Target, the ubiquinol-cytochrome c reductase iron-sulfur subunit from Cyanobacteriota: MERRTFLGLTAASAASAALPACRSAEPPGPPAAGGTFQQVGTLSQLAQSGDRLNTQVGTAPITLLKNPDSGDLMAVSRICPHAGCTVEWREQTVLFACPCHNSLFSPTGGVVQGPANRALATYPVKVEGETILVQG

Starting nanobody, numbered sequentially along its chain: EVQLVESGGGLVQPGGSLTLSCAASGFTFIFYLMAWYRQAPGKKRELVAGISKDGSTYYDDSVKGRFTISRDNAKNSVYLQMNSLRAEDTAVYYCARLTSGRGGIIRIVWGQGTLVTVSS

The predicted pose of the binder on its target:
Amino acid sequence: MERRTFLGLTAASAASAALPACRSAEPPGPPAAGGTFQQVGTLSQLAQSGDRLNTQVGTAPITLLKNPDSGDLMAVSRICPHAGCTVEWREQTVLFACPCHNSLFSPTGGVVQGPANRALATYPVKVEGETILVQG
Amino acid sequence: EVQLVESGGGLVQPGGSLTLSCAASGFTFIFYLMAWYRQAPGKKRELVAGISKDGSTYYDDSVKGRFTISRDNAKNSVYLQMNSLRAEDTAVYYCARLTSGRGGIIRIVWGQGTLVTVSS
């Protein structure tokens, strides 16, 4: 039974330049809550637009929509949660479509087809008289 | 010639069930998003359910838990199982093939439609 003892010399460490890994783009998050209610349109404008009106709250592009049976209003972000492109409404197919990577969303912003994996954000809505207000 | 042929519509009592089928031909079925839309009298056509090429599904809130979309890639067919039917489900149901194109343009092929009537 033999013990082998190496008196090892320290090797000089060469610093390896590790290339940074390419980051995957994080999907854009939902808009921050806690903004003020701002006028974004009127009930007359919404009706004249067939109960679907593109507008904005601050700089954020949104769509206002009205349920014709209940009268409920909804404000849906037009910012695709995958890469931040502005989605476009396609009337003939009844879908939002993202032009950048072809995500598809339902009329109320639910994911129909990726690569997006989250719904379009929604914003609080209220009506004061004729005025539609959205918190953003 | 892309063709989508729906079948299985008819008259059914409230609370009943019905299975719609859509036979597809003229294209490579497995590469496409398939969907069911419906249009009730006097209403706009609405998206009911969708099934992507990878099998992921979407349902309108009004049908979640009652309707199930499925596809059989070997038979080039899409199905809609409709349970717990209500009068408000009365509509013409359309099978559709969807393709996302450049710039977010969606191209669609419609079937002829099949009528579902929910009535006593």

Every structure and effect on binding here is a computed prediction, plausible perhaps, but not measured.

## Design 1

Q: Binder Tyr58 in CDR2 rests against target Ser106 and Val112, while Gly101 in CDR3 grazes target Asn102. What verdict would you give tyrosine 58 to histidine plus glycine 101 to tyrosine?

A: Unfavourable; predicted binding drops sharply. No reliable bound arrangement emerges, and the two edits' effects cannot be separated here.

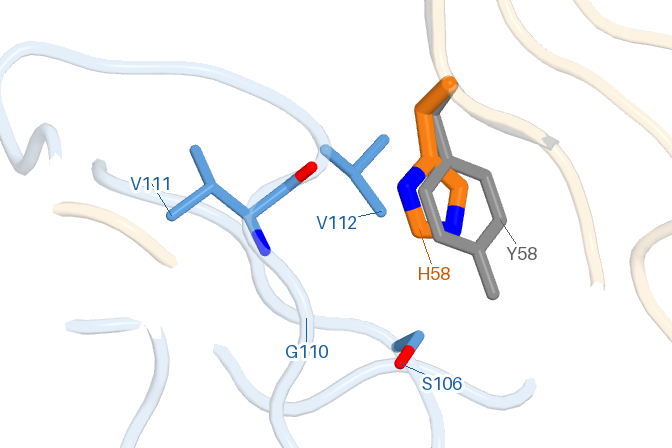
Tyrosine 58 (gray) to histidine (orange), overlaid on the baseline pose, with target Ser106, Gly110, Val111 and Val112 in blue. Throughout, dashed lines are the polar contacts of just the one model drawn; the text counts only contacts that most of the models share.

## Design 2

Q: In CDR3, Ser100 touches target Asn102 and hydrogen-bonds to target Gln113, while Ile105 brushes target Arg90. Would ordering serine 100 to glutamine with isoleucine 105 to threonine give me a better binder?

A: No, a roughly equivalent one is predicted, so the baseline stays. Gln100 keeps both contacts, reaches target Leu104 and hydrogen-bonds to the target's Asn102 backbone, while Thr105 remains peripheral. The added contacts bring no evident gain.

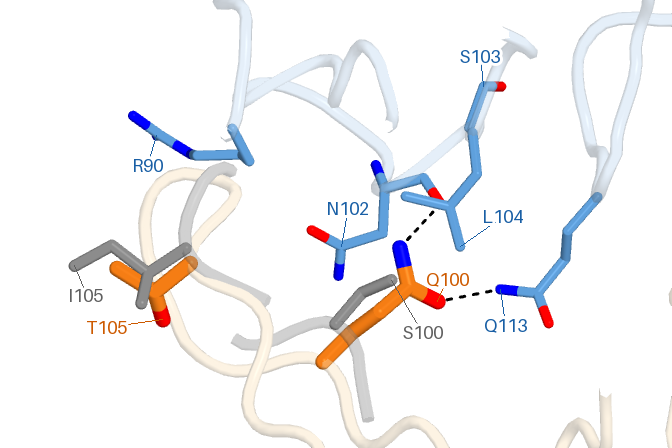
Serine 100 to glutamine and isoleucine 105 to threonine, with target Arg90, Asn102, Leu104 and Gln113.

## Design 3

Q: Suppose someone changes only glycine 101 to tyrosine, where the binder skims target Asn102. Would that be an upgrade?

A: No, a large predicted downgrade, with no convincing placement on the target. Glycine allows unusual backbone shapes, which CDR3 may depend on in this particular sequence.

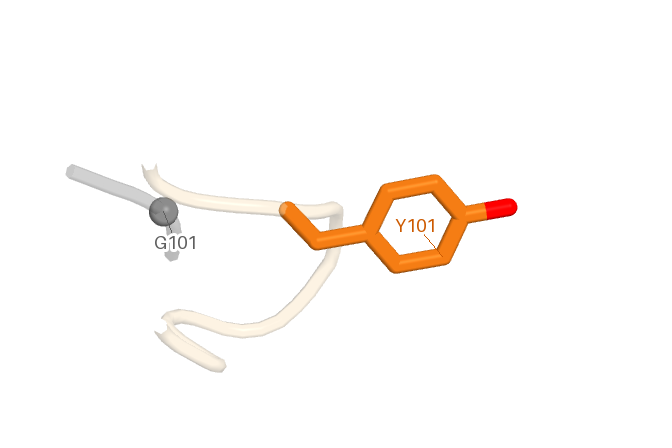
Glycine 101 to tyrosine, overlaid on the baseline pose.

## Design 4

Q: Ile108 in CDR3 lies against target Thr93. What is your verdict on isoleucine 108 to valine?

A: Favourable; predicted binding rises greatly, and this becomes the baseline. Val108 touches target Gln92 as well as Thr93, and binder Leu98 now reaches that threonine too. Valine is one carbon smaller, which probably lets the loop's base settle more comfortably.

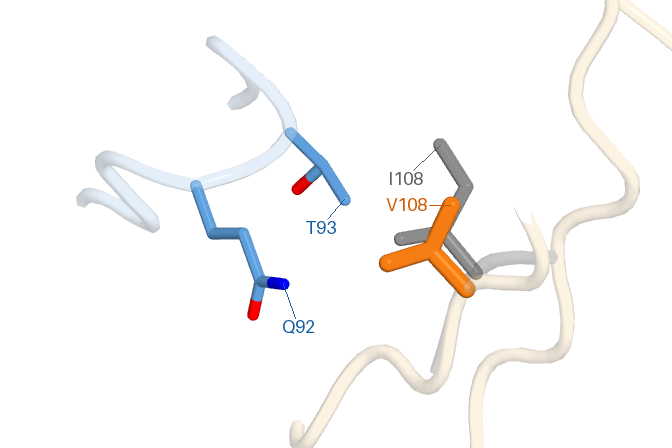
Isoleucine 108 to valine, with target Gln92 and Thr93.

## Design 5

Q: Leu33 in CDR1 leans on target Gln113, and binder Gly101 hardly meets target Asn102. Would leucine 33 to threonine with glycine 101 to tyrosine give me a better binder?

A: No, a far worse one is expected, and the complex is too uncertain for its contacts to be read. Tyr101 is the likelier cause, given Design 3.

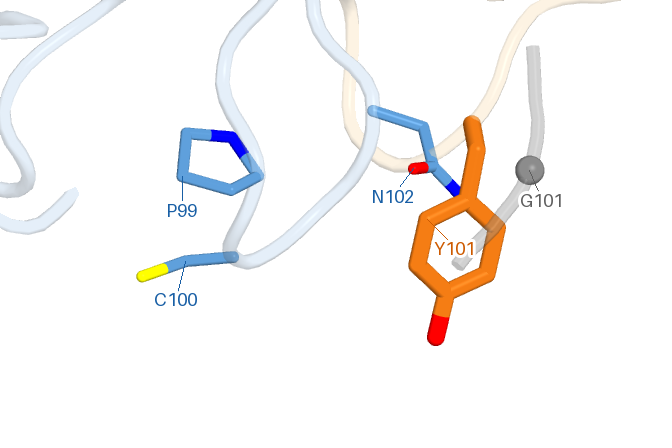
Glycine 101 to tyrosine, overlaid on the baseline pose, with target Pro99, Cys100 and Asn102.

## Design 6

Q: Suppose glycine 101 to tyrosine, beside target Asn102, is the sole edit to the Val108 baseline. Is that an upgrade?

A: No, a steep computed downgrade, again without a dependable pose. Val108 alone evidently does not help the loop accept tyrosine.

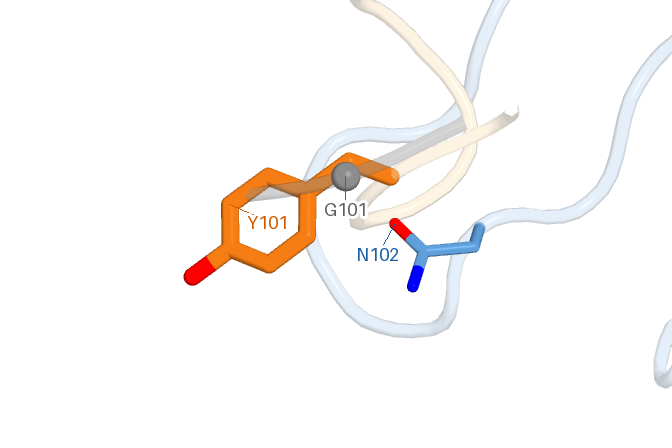
Glycine 101 to tyrosine, overlaid on the baseline pose, with target Asn102.

## Design 7

Q: Binder Leu33 contacts target Gln113, and binder Tyr58 covers target Ser106 and Val112. How would you judge leucine 33 to threonine plus tyrosine 58 to histidine?

A: Unfavourable; modelled binding goes down. Thr33 hydrogen-bonds to target Gln113, His58 touches target Ser106, Gly110 and Val112, and binder Leu47 also meets that serine. However, binder Leu98 shifts from target Thr93 to Leu95, and Val108 loses target Gln92. These exchanges do not clearly explain the decline.

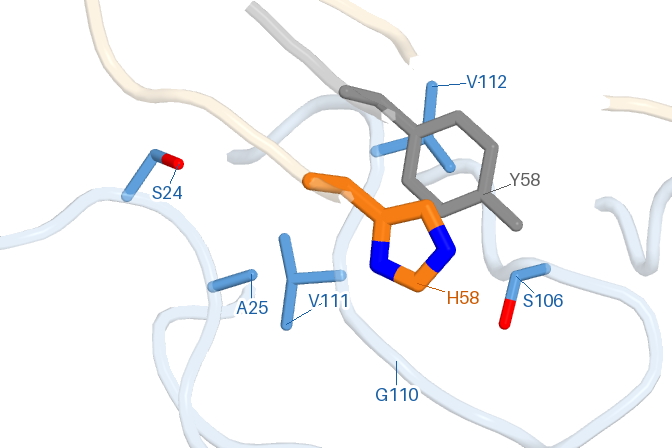
Tyrosine 58 to histidine, with target residues including Ser106, Gly110, Val111 and Val112.

## Design 8

Q: Binder Tyr58 sits on target Ser106 and Val112, with Gly101 just reaching target Asn102. With Val108 in place, would ordering tyrosine 58 to histidine and glycine 101 to tyrosine get me a better binder?

A: No, the prediction is a much worse binder with no trustworthy pose. Tyr101 could account for this by itself, as in Design 6.

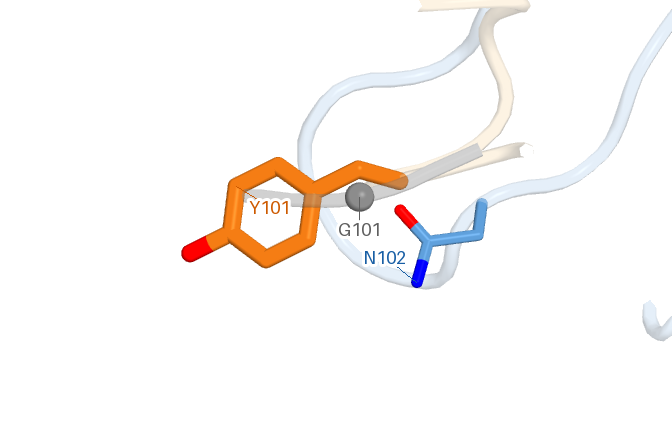
Glycine 101 to tyrosine, superimposed on the baseline pose beside target Asn102.

## Design 9

Q: The backbone of Gly104 in CDR3 hydrogen-bonds to target Arg90. Suppose someone changes glycine 104 to leucine. Would that be an upgrade?

A: No, a severe predicted downgrade that leaves the binder's placement unresolved. A bulky side chain may crowd the target or bend the backbone away from that arginine.

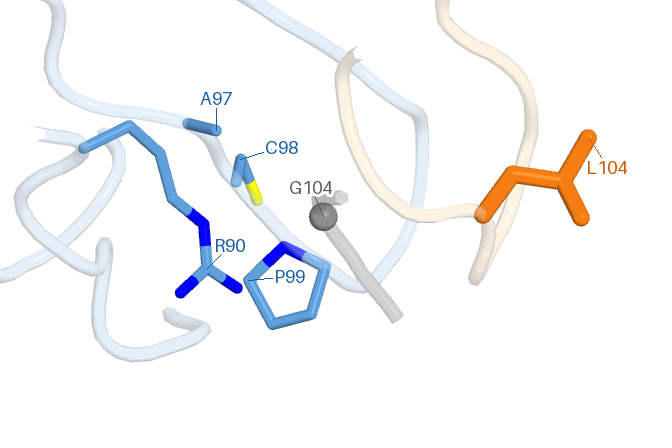
Glycine 104 to leucine, overlaid on the baseline pose, with target Arg90, Ala97, Cys98 and Pro99.

## Design 10

Q: Binder Gly101 grazes target Asn102, whereas Ile106 in CDR3 nestles among target Arg90, Thr93, Leu95, Ala97 and Leu104. What verdict would you give glycine 101 to histidine plus isoleucine 106 to tryptophan?

A: Unfavourable; computed binding falls a long way, and no credible complex forms. Tryptophan may overfill this largely nonpolar patch, although His101 could also be responsible.

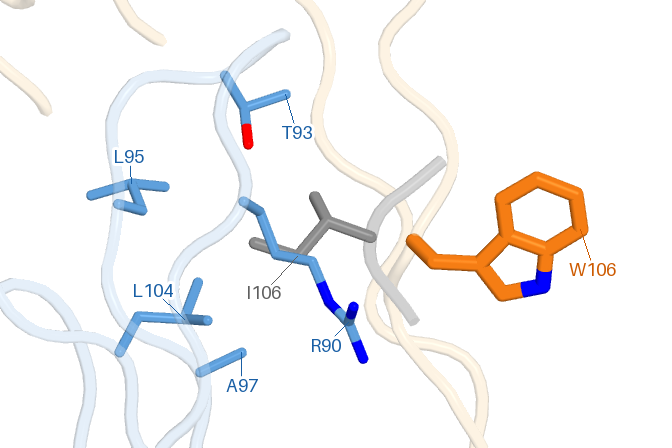
Isoleucine 106 to tryptophan, overlaid on the baseline pose, with target Arg90, Thr93, Leu95, Ala97 and Leu104.

## Design 11

Q: Take the same binder positions, one skimming target Asn102 and one covering the nonpolar patch. Would glycine 101 to asparagine with isoleucine 106 to asparagine give me a better binder?

A: No, a far worse one is predicted, with an uncertain pose. A polar amide probably suits the target's Leu95, Ala97 and Leu104 poorly, but neither edit is tested alone.

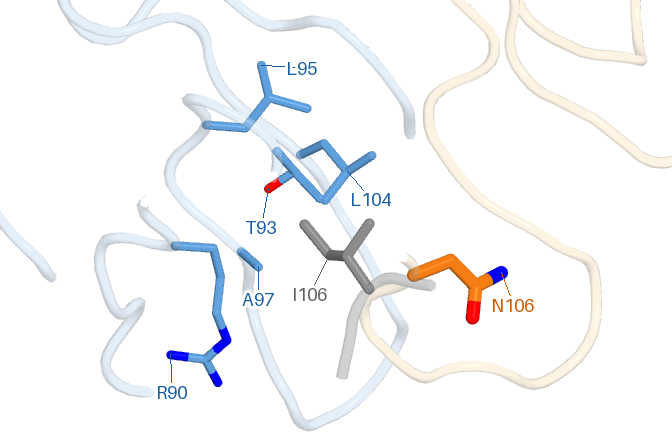
Isoleucine 106 to asparagine, with target Arg90, Thr93, Leu95, Ala97 and Leu104.

## Design 12

Q: In CDR1, Phe31 has no consistent target contact, and Leu33 rests on target Gln113. Suppose someone changes phenylalanine 31 to arginine and leucine 33 to threonine. Is that an upgrade?

A: Yes, a predicted upgrade, and both edits join the baseline. Thr33 hydrogen-bonds to target Gln113, while Arg31 finds no lasting partner. Binder Lys43 forms a salt bridge with target Asp69, and binder Leu47 and Leu98 meet target Ser106 and Leu104, respectively. Leu98 leaves target Thr93, and Val108 leaves target Gln92.

A hydroxyl plausibly suits glutamine's amide, but Design 7 has that bond too, so it cannot be the whole explanation.

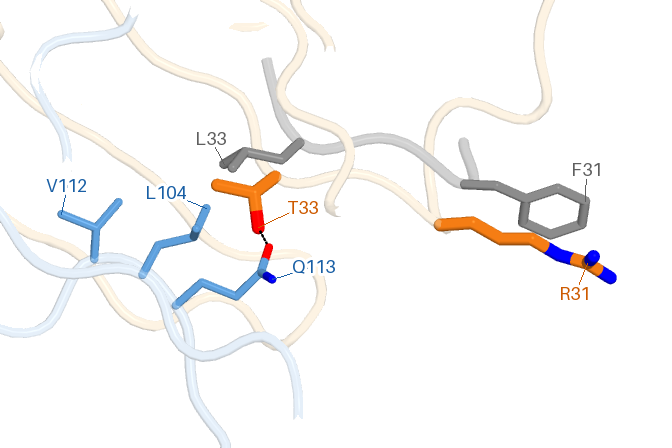
Leucine 33 to threonine and phenylalanine 31 to arginine, with target Leu104, Val112 and Gln113.

## Design 13

Q: Binder Ser100 still touches target Asn102 and bonds to target Gln113, and Ile105 brushes target Arg90. On this baseline, what is your verdict on serine 100 to glutamine plus isoleucine 105 to threonine?

A: Unfavourable; expected binding goes down. Gln100 keeps target Asn102 but loses the hydrogen bond, and Thr105 stays marginal. With binder Thr33 now engaging target Gln113, the longer side chain may have trouble sharing that partner.

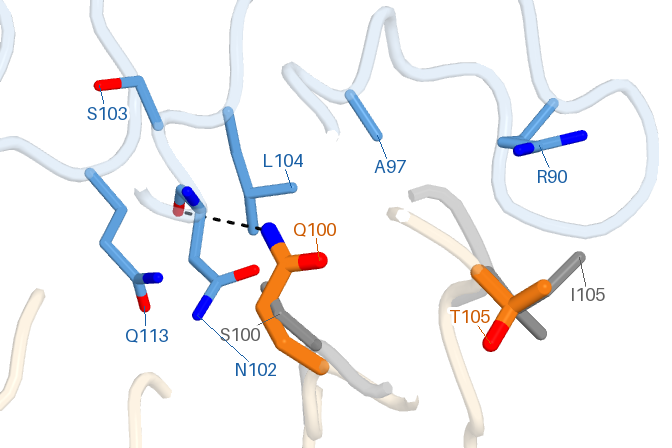
Serine 100 to glutamine and isoleucine 105 to threonine, with target Arg90, Ala97, Asn102, Leu104 and Gln113.

## Design 14

Q: Binder Tyr58 now hydrogen-bonds to target Ser106 and lies across it and target Gly110, Val111 and Val112. Gly101 still grazes target Asn102. Would ordering tyrosine 58 to histidine with glycine 101 to tyrosine give me a better binder than I have now?

A: Yes, a better binder is predicted, and it becomes the baseline. His58 contacts target Ser106, Gly110 and Val112, while Tyr101 only skims target Asn102. Binder Ser100 gains target Leu104, and binder Ser100 and Arg102 both gain backbone-mediated hydrogen bonds with target Asn102. The Lys43 salt bridge goes, as does the bond from binder Gly103 to target Arg90.

The gain may come from CDR3 resettling. Only Arg31 and Thr33 distinguish this binder from Design 8, so the CDR1 edits appear to change what is tolerated elsewhere.

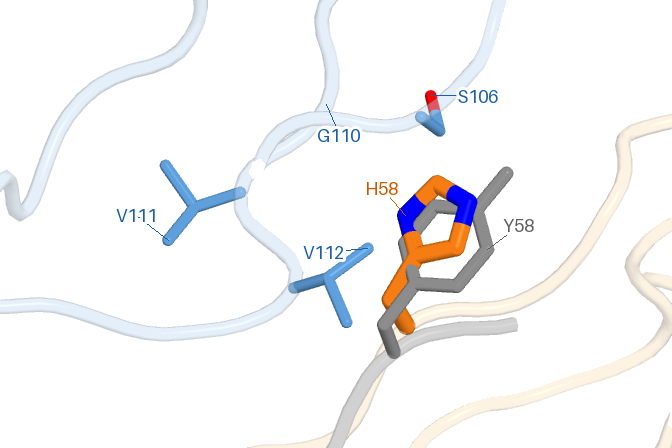
Tyrosine 58 to histidine, with target Ser106, Gly110, Val111 and Val112.

## Design 15

Q: Binder Gly104 bonds through its backbone to target Arg90, and Val108 touches target Thr93. Suppose someone changes glycine 104 to isoleucine and valine 108 to isoleucine. Would that be an upgrade?

A: No, a large modelled downgrade, without a reliable pose. Both edits probably add unwelcome bulk, in keeping with Designs 4 and 9.

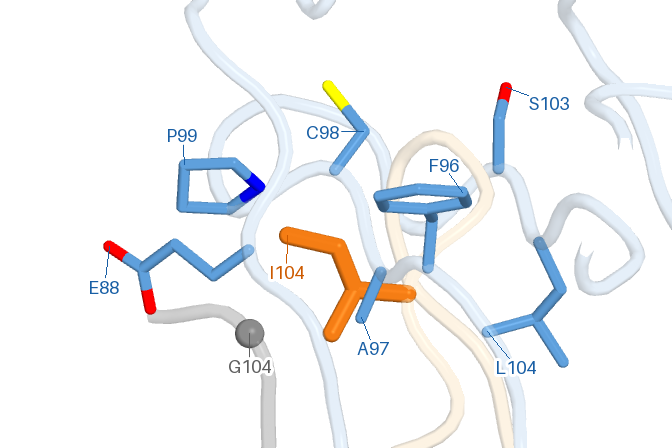
Glycine 104 to isoleucine, overlaid on the baseline pose, with target residues including Glu88, Ala97, Cys98 and Pro99.

## What the predictions favour

Design 14 is the best overall, with a confidently modelled interface and far better predicted binding than the start. It carries forward Arg31, Thr33, His58, Tyr101 and Val108.

Its sequence: EVQLVESGGGLVQPGGSLTLSCAASGFTFIRYTMAWYRQAPGKKRELVAGISKDGSTHYDDSVKGRFTISRDNAKNSVYLQMNSLRAEDTAVYYCARLTSYRGGIIRVVWGQGTLVTVSS

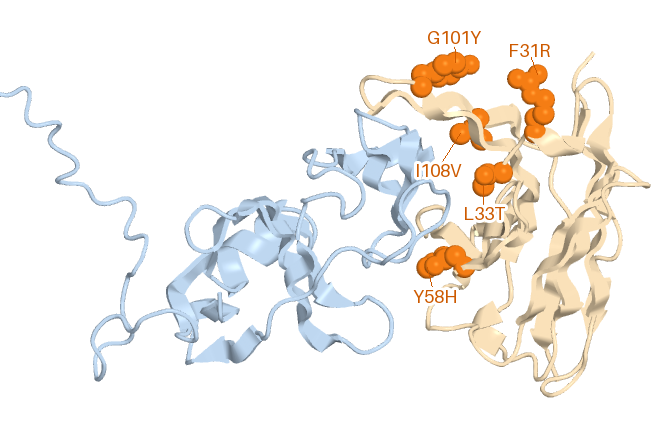
The whole final complex, with the target pale blue, the binder pale orange and side chains that differ from the start as orange spheres.

CDR3 carries much of the interface. The predictions favour medium-sized aliphatic side chains, Ile106 and Leu98, against the target patch around Leu95 and Leu104, and the smaller Val108 against target Thr93. They also favour small, polar Ser100 between target Asn102 and Gln113. Binder Gly103 and Gly104 offer backbone hydrogen bonds to target Pro99 and Arg90, respectively.

Around that loop, the binder's polar Thr33 pairs with target Gln113, and its His58 ring covers target Ser106, Gly110 and Val112. In the framework, Tyr37 bonds to the target's Thr93 backbone and touches target Val94, Leu47 meets target Ser106, and Lys44 forms a salt bridge with target Glu91.

The predictions argue against bulk at binder position 104, isoleucine at 108, and the Gln100 and Thr105 pair. Less certainly, they disfavour very large or polar residues at 106. Tyr101 is favoured only in the company of Arg31, Thr33 and His58, so these are best kept as a set.